# Designing a nanobody against 5-formyltetrahydrofolate cyclo-ligase

The target is 5-formyltetrahydrofolate cyclo-ligase from Bacteria candidate phyla.

Target sequence: MKQALRQEMREKRKALSPASYAKKSGEIHKQLENLKEWQSARTVLLYVSNEAEVDTHALLHDALEKNRRVFVPKTVGENLVICPLREWEDLKPGNFGILEPCEIVEEAHPESMDLILVPGLAFDRRGHRLGYGKGFYDKLLKNTRGFKVGLAFSEQVVEELPTEAHDVPLDLIITDSALIYP

Starting nanobody, numbered sequentially along the chain: QVQLVESGGGSVQAGGSLRLSCAASGNINPGINFGWFRQAPGKEREGVAALFRRLGSTYYADSVKGRFTVSLDNAKNTVYLQMNSLKPEDTALYYCAAFSPYGPGYGGDDDFEIYWGQGTQVTVSA

The two are predicted to dock like this:
Amino acid sequence: MKQALRQEMREKRKALSPASYAKKSGEIHKQLENLKEWQSARTVLLYVSNEAEVDTHALLHDALEKNRRVFVPKTVGENLVICPLREWEDLKPGNFGILEPCEIVEEAHPESMDLILVPGLAFDRRGHRLGYGKGFYDKLLKNTRGFKVGLAFSEQVVEELPTEAHDVPLDLIITDSALIYP
Amino acid sequence: QVQLVESGGGSVQAGGSLRLSCAASGNINPGINFGWFRQAPGKEREGVAALFRRLGSTYYADSVKGRFTVSLDNAKNTVYLQMNSLKPEDTALYYCAAFSPYGPGYGGDDDFEIYWGQGTQVTVSA
């Protein structure tokens, strides 16, 4: 069930042209910039997107320019570690060009984040999320108190996702066409 | 079901140039990335250059920056690697790859859908 939906969502994302990807990511960025919770957040946890996810690179540059405390996730074993990002050049590409922090100097606690951007393959209007199957964000979000925002292309919003009793719903989903308040 | 066919390999003296081509065919999604990898005898395969179509960016390994250029002809679905100022240490089997992320960005390079070409040999003599 979830595996078939994950594959379907991957195919929908693959179908986006480079122009459509850029336009939709831009629309999402504009909506986030106008969000009161974004404007007031001092400590932010932003994922570093690959080219299949809503583009966050411009958001990261903007956050660094605006005297925010910026943190990014990195996978270490079975967990996400929250790493400070002081400048763009702290990110290094791997063999496939995925940017990630090269050093983990200190860890931040999830409960200290004012706002958290959350990736996923699919989202529903109740604020539930279908991740990549490893449960990384599910574990992370249990310890958060900040505003949780999912970034999604409109094609990633579905009617209903299968849910687990322990799932942490998002506070908002931003798409290229709408704000979805669960 | 992506097929990749490399061409343009060969022998050249140090300081020379070569241009590799990779023709892609089959079920190619509009945002698929293309890259070049190489493997020298006794070494692991390493990334050389990549073109990220959605991000509009390129990647180059430090060892080739300023000397190699990756480009794409969208009409032909053909990716090129222009290799200038070649050195003996550039000698390797060069592979074209078409790839897209299967997993999340925070997972790094761990989870990609990858199609490989058969490779084309580049030999640079002193």

All structures here are computer models, and every effect on binding is predicted from them rather than measured.

## Design 1

What happens when the binder takes Arg54Asp in CDR2 and Ser100Gln in CDR3?

Result: Predicted affinity is much lower, and the model cannot place the binder reliably. In the starting design, Arg54 hydrogen-bonds to the backbone of target Arg13, Lys14, Leu16 and Glu51. A short, negative aspartate cannot donate those bonds, a likely cost. Ser100 only grazes target Lys14 and Glu51.

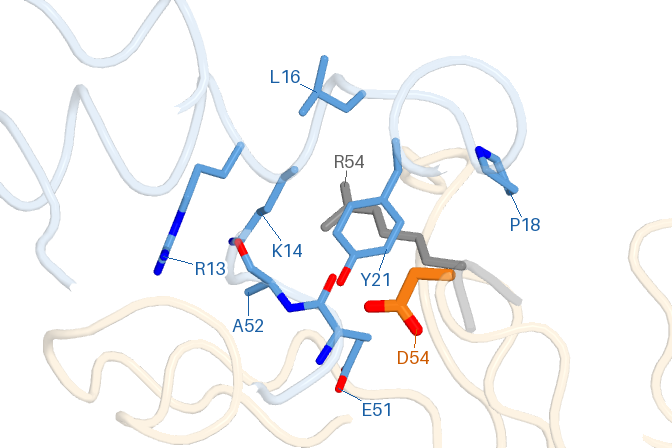
Arg54Asp, overlaid on the earlier pose near target Arg13, Lys14, Leu16 and Glu51, with the old side chain gray, the new one orange and the target blue. Only one of the repeated predictions is pictured each time, with dashes for its possible hydrogen bonds; the text follows the consensus of the predictions, so the two can differ.

## Design 2

How does the starting design respond to Asn29Tyr in CDR1 and Gly105Trp in CDR3?

Result: The variant is predicted to bind far worse, with no dependable pose. Asn29 originally rests against target Lys14, while the backbone of Gly105 hydrogen-bonds to target Glu53. Glycine permits turns that other residues resist, so tryptophan may distort the loop, though either mutation could be responsible.

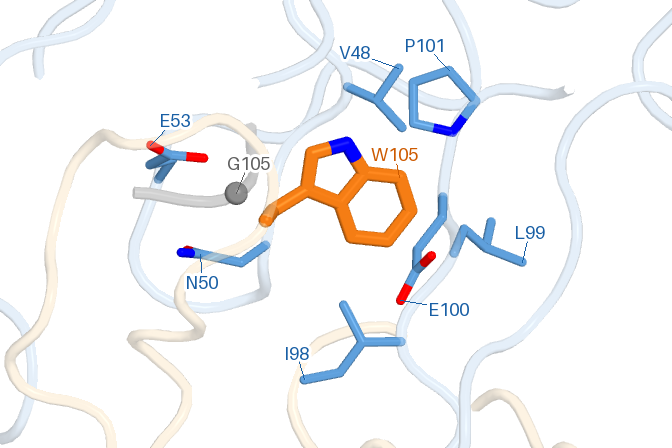
Gly105Trp beside target Asn50, Glu53 and Ile98.

## Design 3

What do Tyr59Lys in CDR2 and Gly107Gln in CDR3 do?

Result: This is a much poorer predicted binder, and its position is uncertain. Lysine removes the ring that lies against target Pro93. Gly107 makes only glancing contact with target Thr75, but may help orient its binder neighbor Tyr106.

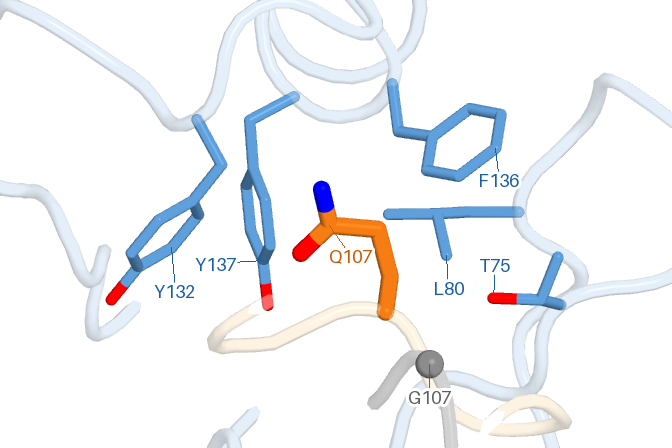
Gly107Gln near target Thr75, Leu80 and Phe136.

## Design 4

How does Gly31Ala in CDR1 fare alongside Gly103Pro in CDR3?

Result: Predicted affinity falls sharply, and no convincing complex emerges. Gly31 only brushes target Lys14 and Leu16, whereas Gly103 makes a backbone hydrogen bond to target Asn50. Proline restricts the backbone and lacks an amide hydrogen, so it could disrupt that bond.

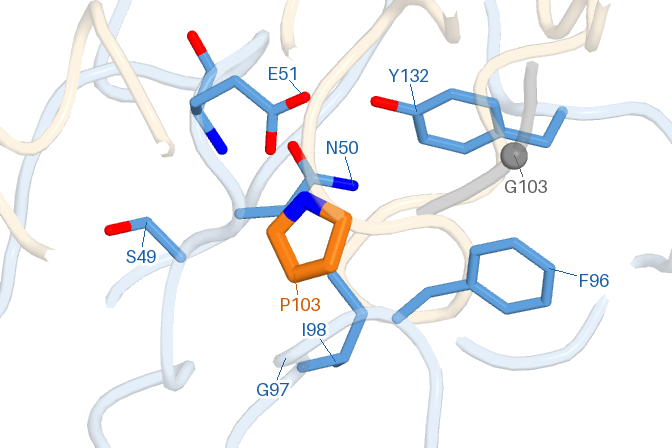
Gly103Pro, overlaid on the earlier pose, near target Asn50, Glu51 and Tyr132.

## Design 5

What follows from Gly31Ile with the CDR3 mutation Pro104Asn?

Result: The design is predicted to bind much worse and has no trustworthy pose. Branched isoleucine may crowd the space near target Lys14. Asparagine replaces the proline ring that packs against target Tyr132, and may also loosen the loop.

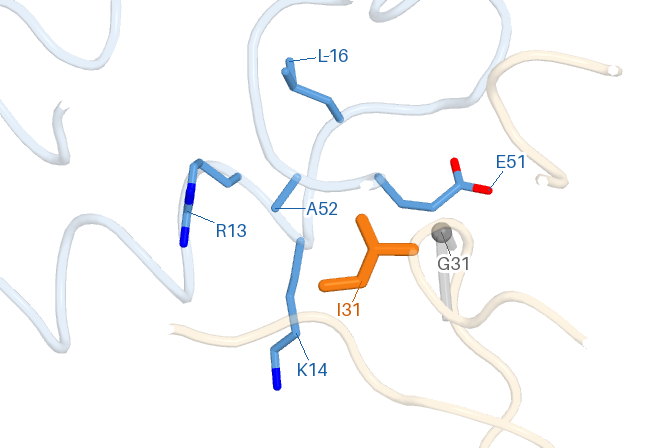
Gly31Ile near target Lys14, Leu16 and Glu51.

## Design 6

What is the effect of Ser100Asp and Tyr102Asp, both in CDR3?

Result: Predicted affinity is far lower, with the binding mode unresolved. Tyr102 originally hydrogen-bonds to target Gln7, and both packs against target Arg10 and bonds to it through its backbone. Acids might seem suited to Arg10 and Lys14, but target Glu51 is also close and may repel them.

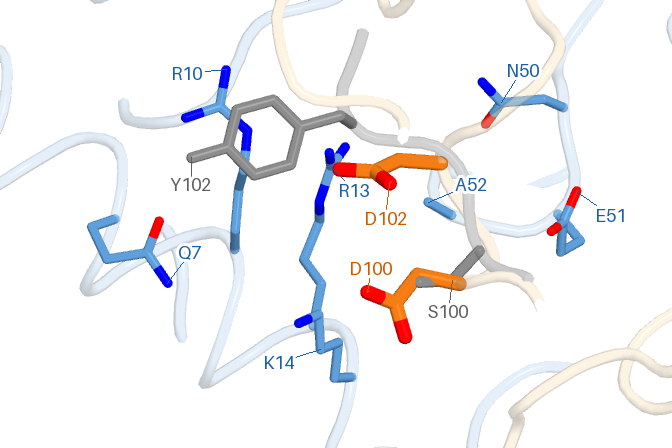
Ser100Asp and Tyr102Asp, overlaid on the earlier pose, near target Arg10, Lys14 and Glu51.

## Design 7

How do Pro30Gly in CDR1 and Asp109Leu in CDR3 affect the design?

Result: They give a far poorer predicted binder that the model cannot position with confidence. Glycine gives up the ring that touches target Ala15 and Ser17. Asp109 hydrogen-bonds to the backbone of target Asn95 and Phe96, which a leucine side chain cannot do. Either loss could matter.

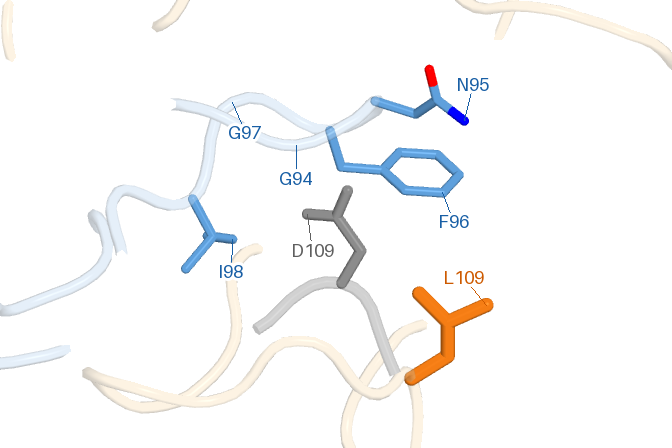
Asp109Leu, overlaid on the earlier pose, beside target Gly94, Asn95 and Phe96.

## Design 8

What comes of pairing Asn29Pro with Arg54Leu?

Result: Predicted affinity drops steeply, and the pose is unreliable. Leucine might retain some of arginine's packing against target Pro18 and Tyr21, but none of its side-chain hydrogen bonds. Proline could also reshape CDR1 beside target Lys14.

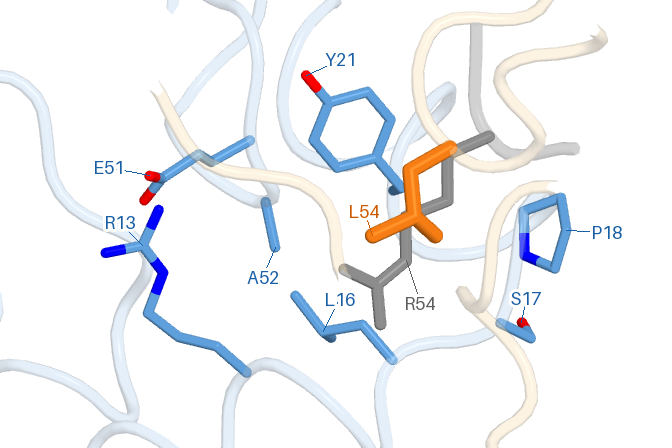
Arg54Leu near target Leu16, Pro18, Tyr21 and Glu51.

## Design 9

What if CDR3 carries both Gly105Leu and Asp109Leu?

Result: The binder is predicted to bind far worse, without a settled pose. One leucine brings nonpolar bulk next to the target's charged Glu53, and the other removes the carboxylate that bonds to the target backbone. Both plausibly fit poorly at these polar contacts.

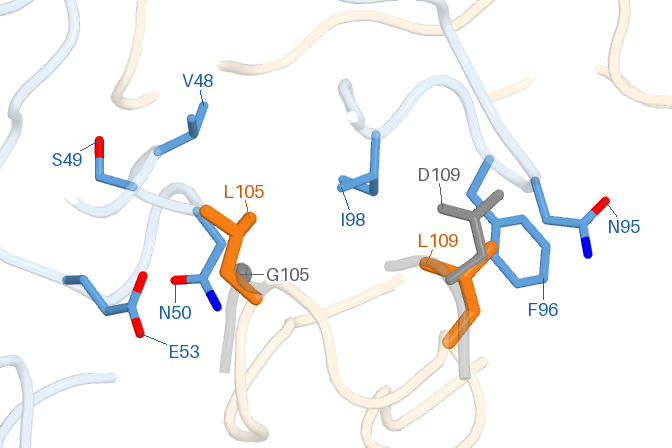
Gly105Leu and Asp109Leu near target Glu53, Asn95 and Phe96.

## Design 10

How does the binder fare with Phe52Tyr in CDR2 and Pro101Glu in CDR3?

Result: Its predicted affinity is much lower, and its placement is doubtful. Phe52 lies against target Phe96 and Gly97, where an added hydroxyl may be hard to bury. Pro101 packs against target Asn50, Glu51 and Ala52, so glutamate would probably put like charges together.

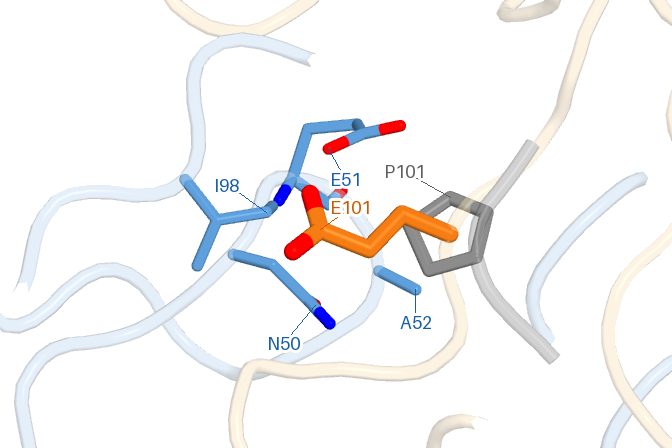
Pro101Glu, overlaid on the earlier pose, beside target Asn50, Glu51 and Ala52.

## Design 11

What do Tyr59Trp and the CDR3 mutation Gly108Val bring?

Result: The pair makes a much poorer predicted binder, with no credible pose. Tryptophan keeps an aromatic ring available for target Pro93, and Gly108 hardly reaches target Ile98 and Glu100. These contacts do not explain the result, although valine may strain the loop.

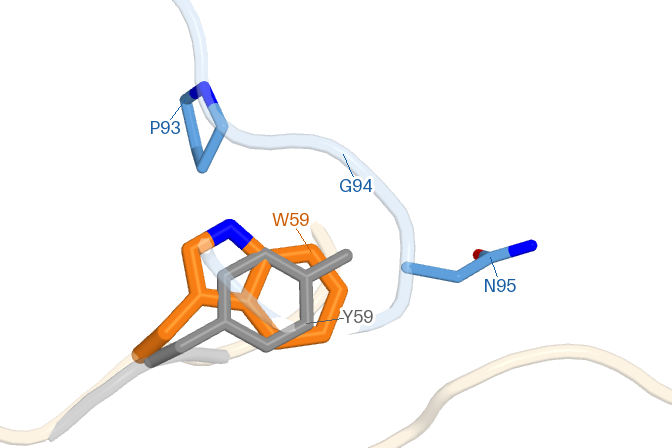
Tyr59Trp, overlaid on the earlier pose, near target Pro93, Gly94 and Asn95.

## Design 12

What happens when Gly31Glu accompanies Arg54Leu?

Result: Predicted affinity is far lower, and the complex is poorly defined. Glutamate might complement target Lys14, but any benefit is hidden. Every replacement of Arg54 has fared badly, which suggests its hydrogen bonds matter, though each comes with a second mutation.

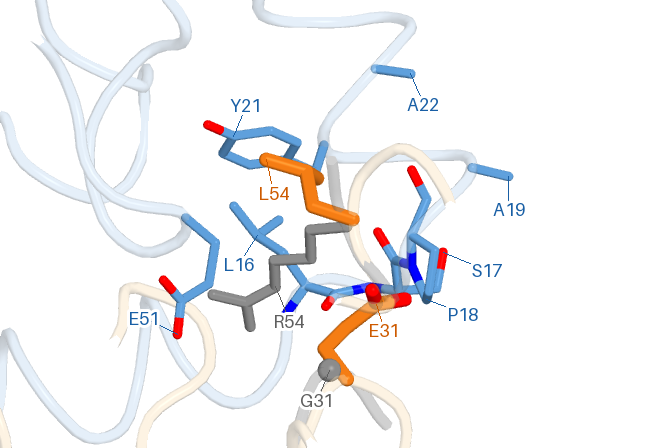
Gly31Glu and Arg54Leu, overlaid on the earlier pose, near target Leu16, Pro18, Tyr21 and Glu51.

## Design 13

How do Asn29Asp and Gly105His perform together?

Result: The design is predicted to bind much worse, again without a reliable pose. In principle, aspartate could pair with target Lys14 and histidine with target Glu53. Since polar histidine fares as badly as tryptophan and leucine, position 105 may depend on glycine's small size or flexibility.

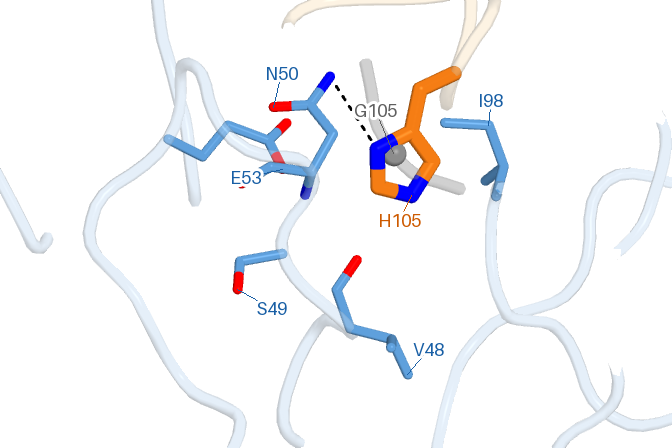
Gly105His near target Asn50, Glu53 and Ile98.

## Design 14

What do Ser100Tyr and Tyr102Leu do to the starting design?

Result: Predicted affinity is much higher, and this becomes the best design so far. Where serine only grazes the target, Tyr100 packs against target Lys14 and Ala52. Leu102 gives up the hydrogen bond to target Gln7 but keeps the packing and backbone bond with Arg10.

Elsewhere, binder Pro30 gains contact with target Leu16, binder Phe52 reaches target Glu51, and binder Tyr59 bonds to the backbone of target Gly94. The ring at position 100 plausibly fills unused space along the hydrocarbon stem of Lys14, but the two mutations share the credit. Both carry forward.

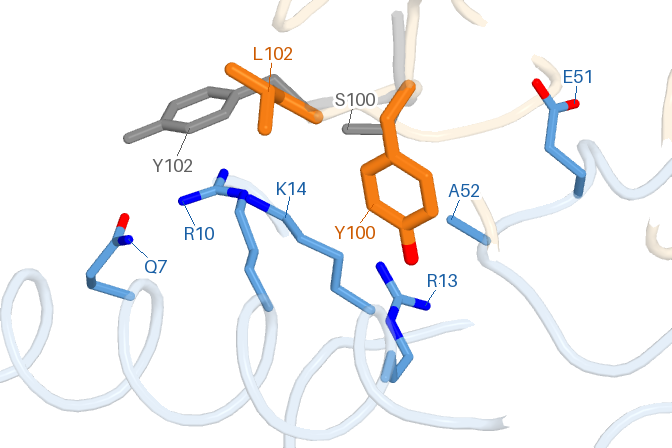
Ser100Tyr and Tyr102Leu near target Gln7, Arg10, Lys14 and Ala52.

## Design 15

What happens when Pro101Ser and Gly105Tyr are added to Design 14?

Result: This is a poorer predicted binder, so Design 14 remains the best design so far. Ser101 trades proline's packing on target Glu51 for hydrogen bonds to it. Tyr105 packs against target Ile98 and Glu100 but loses the backbone bond to Glu53.

Binder Tyr106 shifts from target Pro73 toward Thr75 and Lys134, and binder Tyr59 loses its bond to target Gly94. A large residue can thus be accommodated at position 105, but the new contacts apparently do not repay the rearrangement.

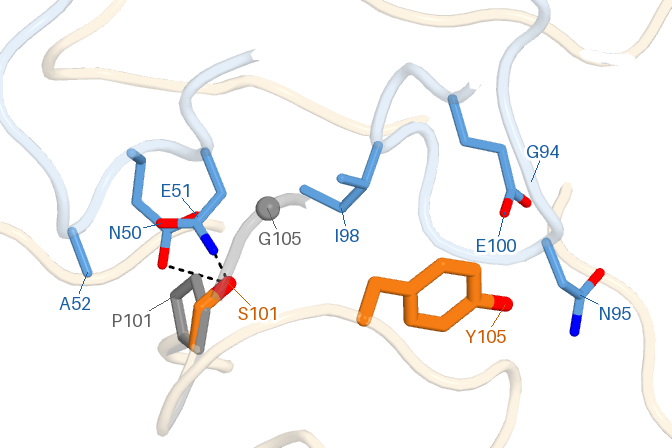
Pro101Ser and Gly105Tyr near target Asn50, Glu51, Ile98 and Glu100, with the old binder overlaid on the new pose.

## Design 16

How does Design 14 respond to Tyr100Phe and Phe112Leu, both in CDR3?

Result: The variant is predicted to bind better and becomes the best design so far, carrying both mutations forward. Phe100 keeps the contacts with target Lys14 and Ala52 and adds Glu51, suggesting that the hydroxyl is dispensable.

Leu112 packs against target Phe96 and Ile98 as phenylalanine does. Its smaller size may make room for the binder's framework Trp116, which now reaches target Phe96. The gain comes despite binder Pro30, Tyr59 and Tyr106 losing contact with target Leu16, Gly94 and Pro119, respectively.

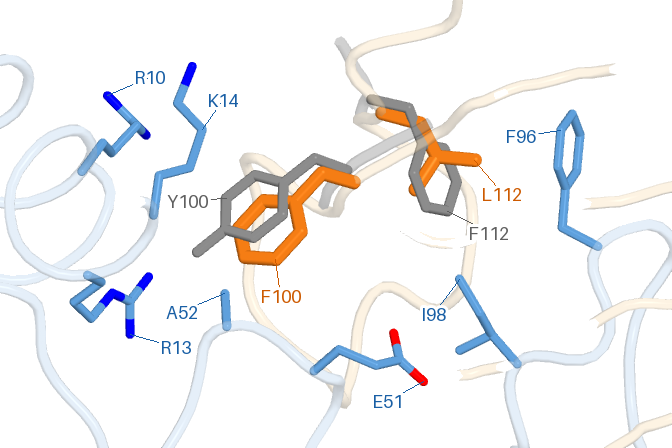
Tyr100Phe and Phe112Leu near target Lys14, Glu51, Ala52, Phe96 and Ile98.

## Design 17

What do Pro30Leu and the reversal Leu112Phe do to Design 16?

Result: Predicted affinity is lower, and neither mutation is kept. Leu30 touches target Ser17 but loses proline's contact with Ala15. Phe112 still packs against target Phe96 and Ile98, and binder Asp109 regains its bonds to the backbone of target Asn95 and Phe96. However, binder Trp116 loses its contact with Phe96. That supports the idea that leucine makes room for it, though Pro30Leu may also contribute to the decline.

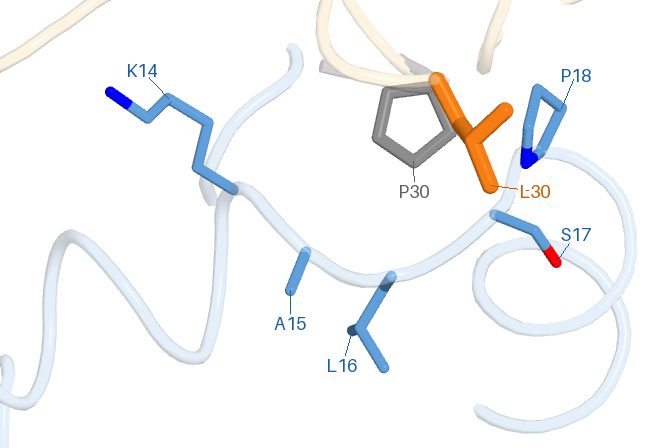
Pro30Leu beside target Ala15, Leu16 and Ser17.

## What the target wants

Design 16 is the best overall. It differs from the start by Ser100Phe, Tyr102Leu and Phe112Leu, and is a far better predicted binder, with a confidently modelled interface.

Final sequence: QVQLVESGGGSVQAGGSLRLSCAASGNINPGINFGWFRQAPGKEREGVAALFRRLGSTYYADSVKGRFTVSLDNAKNTVYLQMNSLKPEDTALYYCAAFFPLGPGYGGDDDLEIYWGQGTQVTVSA

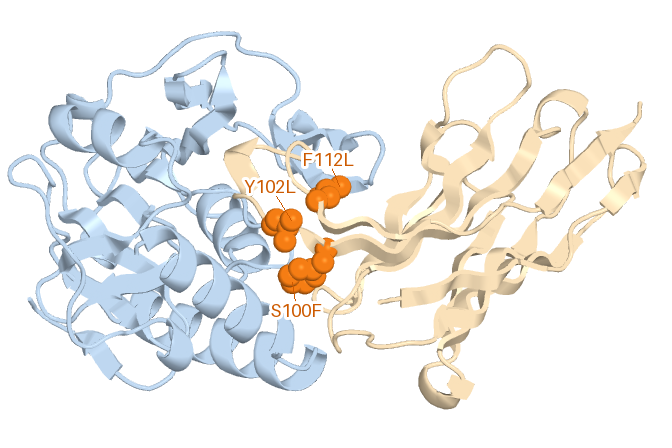
The final complex, with the target pale blue, the binder pale orange and the side chains that differ from the start as orange spheres.

The predictions favor an aromatic ring at binder position 100, against target Lys14, Glu51 and Ala52, together with leucine at 102 against target Arg10. Around target Phe96 they favor a hydrophobic cluster of binder Phe37, Phe99, Leu112, Ile114 and Trp116. Binder Tyr106 covers a separate patch formed by target Pro73, Leu80, Phe136 and Tyr137.

On the polar side, the predictions favor keeping binder Arg54 to hydrogen-bond to the target backbone. Binder Asn33 bonds to target Glu51, and binder Glu113 forms a salt bridge with target Lys14, though neither is varied here. Binder Gly103 and Gly105 make backbone bonds to target Asn50 and Glu53.

The predictions disfavor replacing Arg54, putting acids at binder positions 100 to 102, and substituting the glycines and prolines tested in CDR1 and CDR3. Because every design changes two residues, these preferences are inferences from pairs of mutations.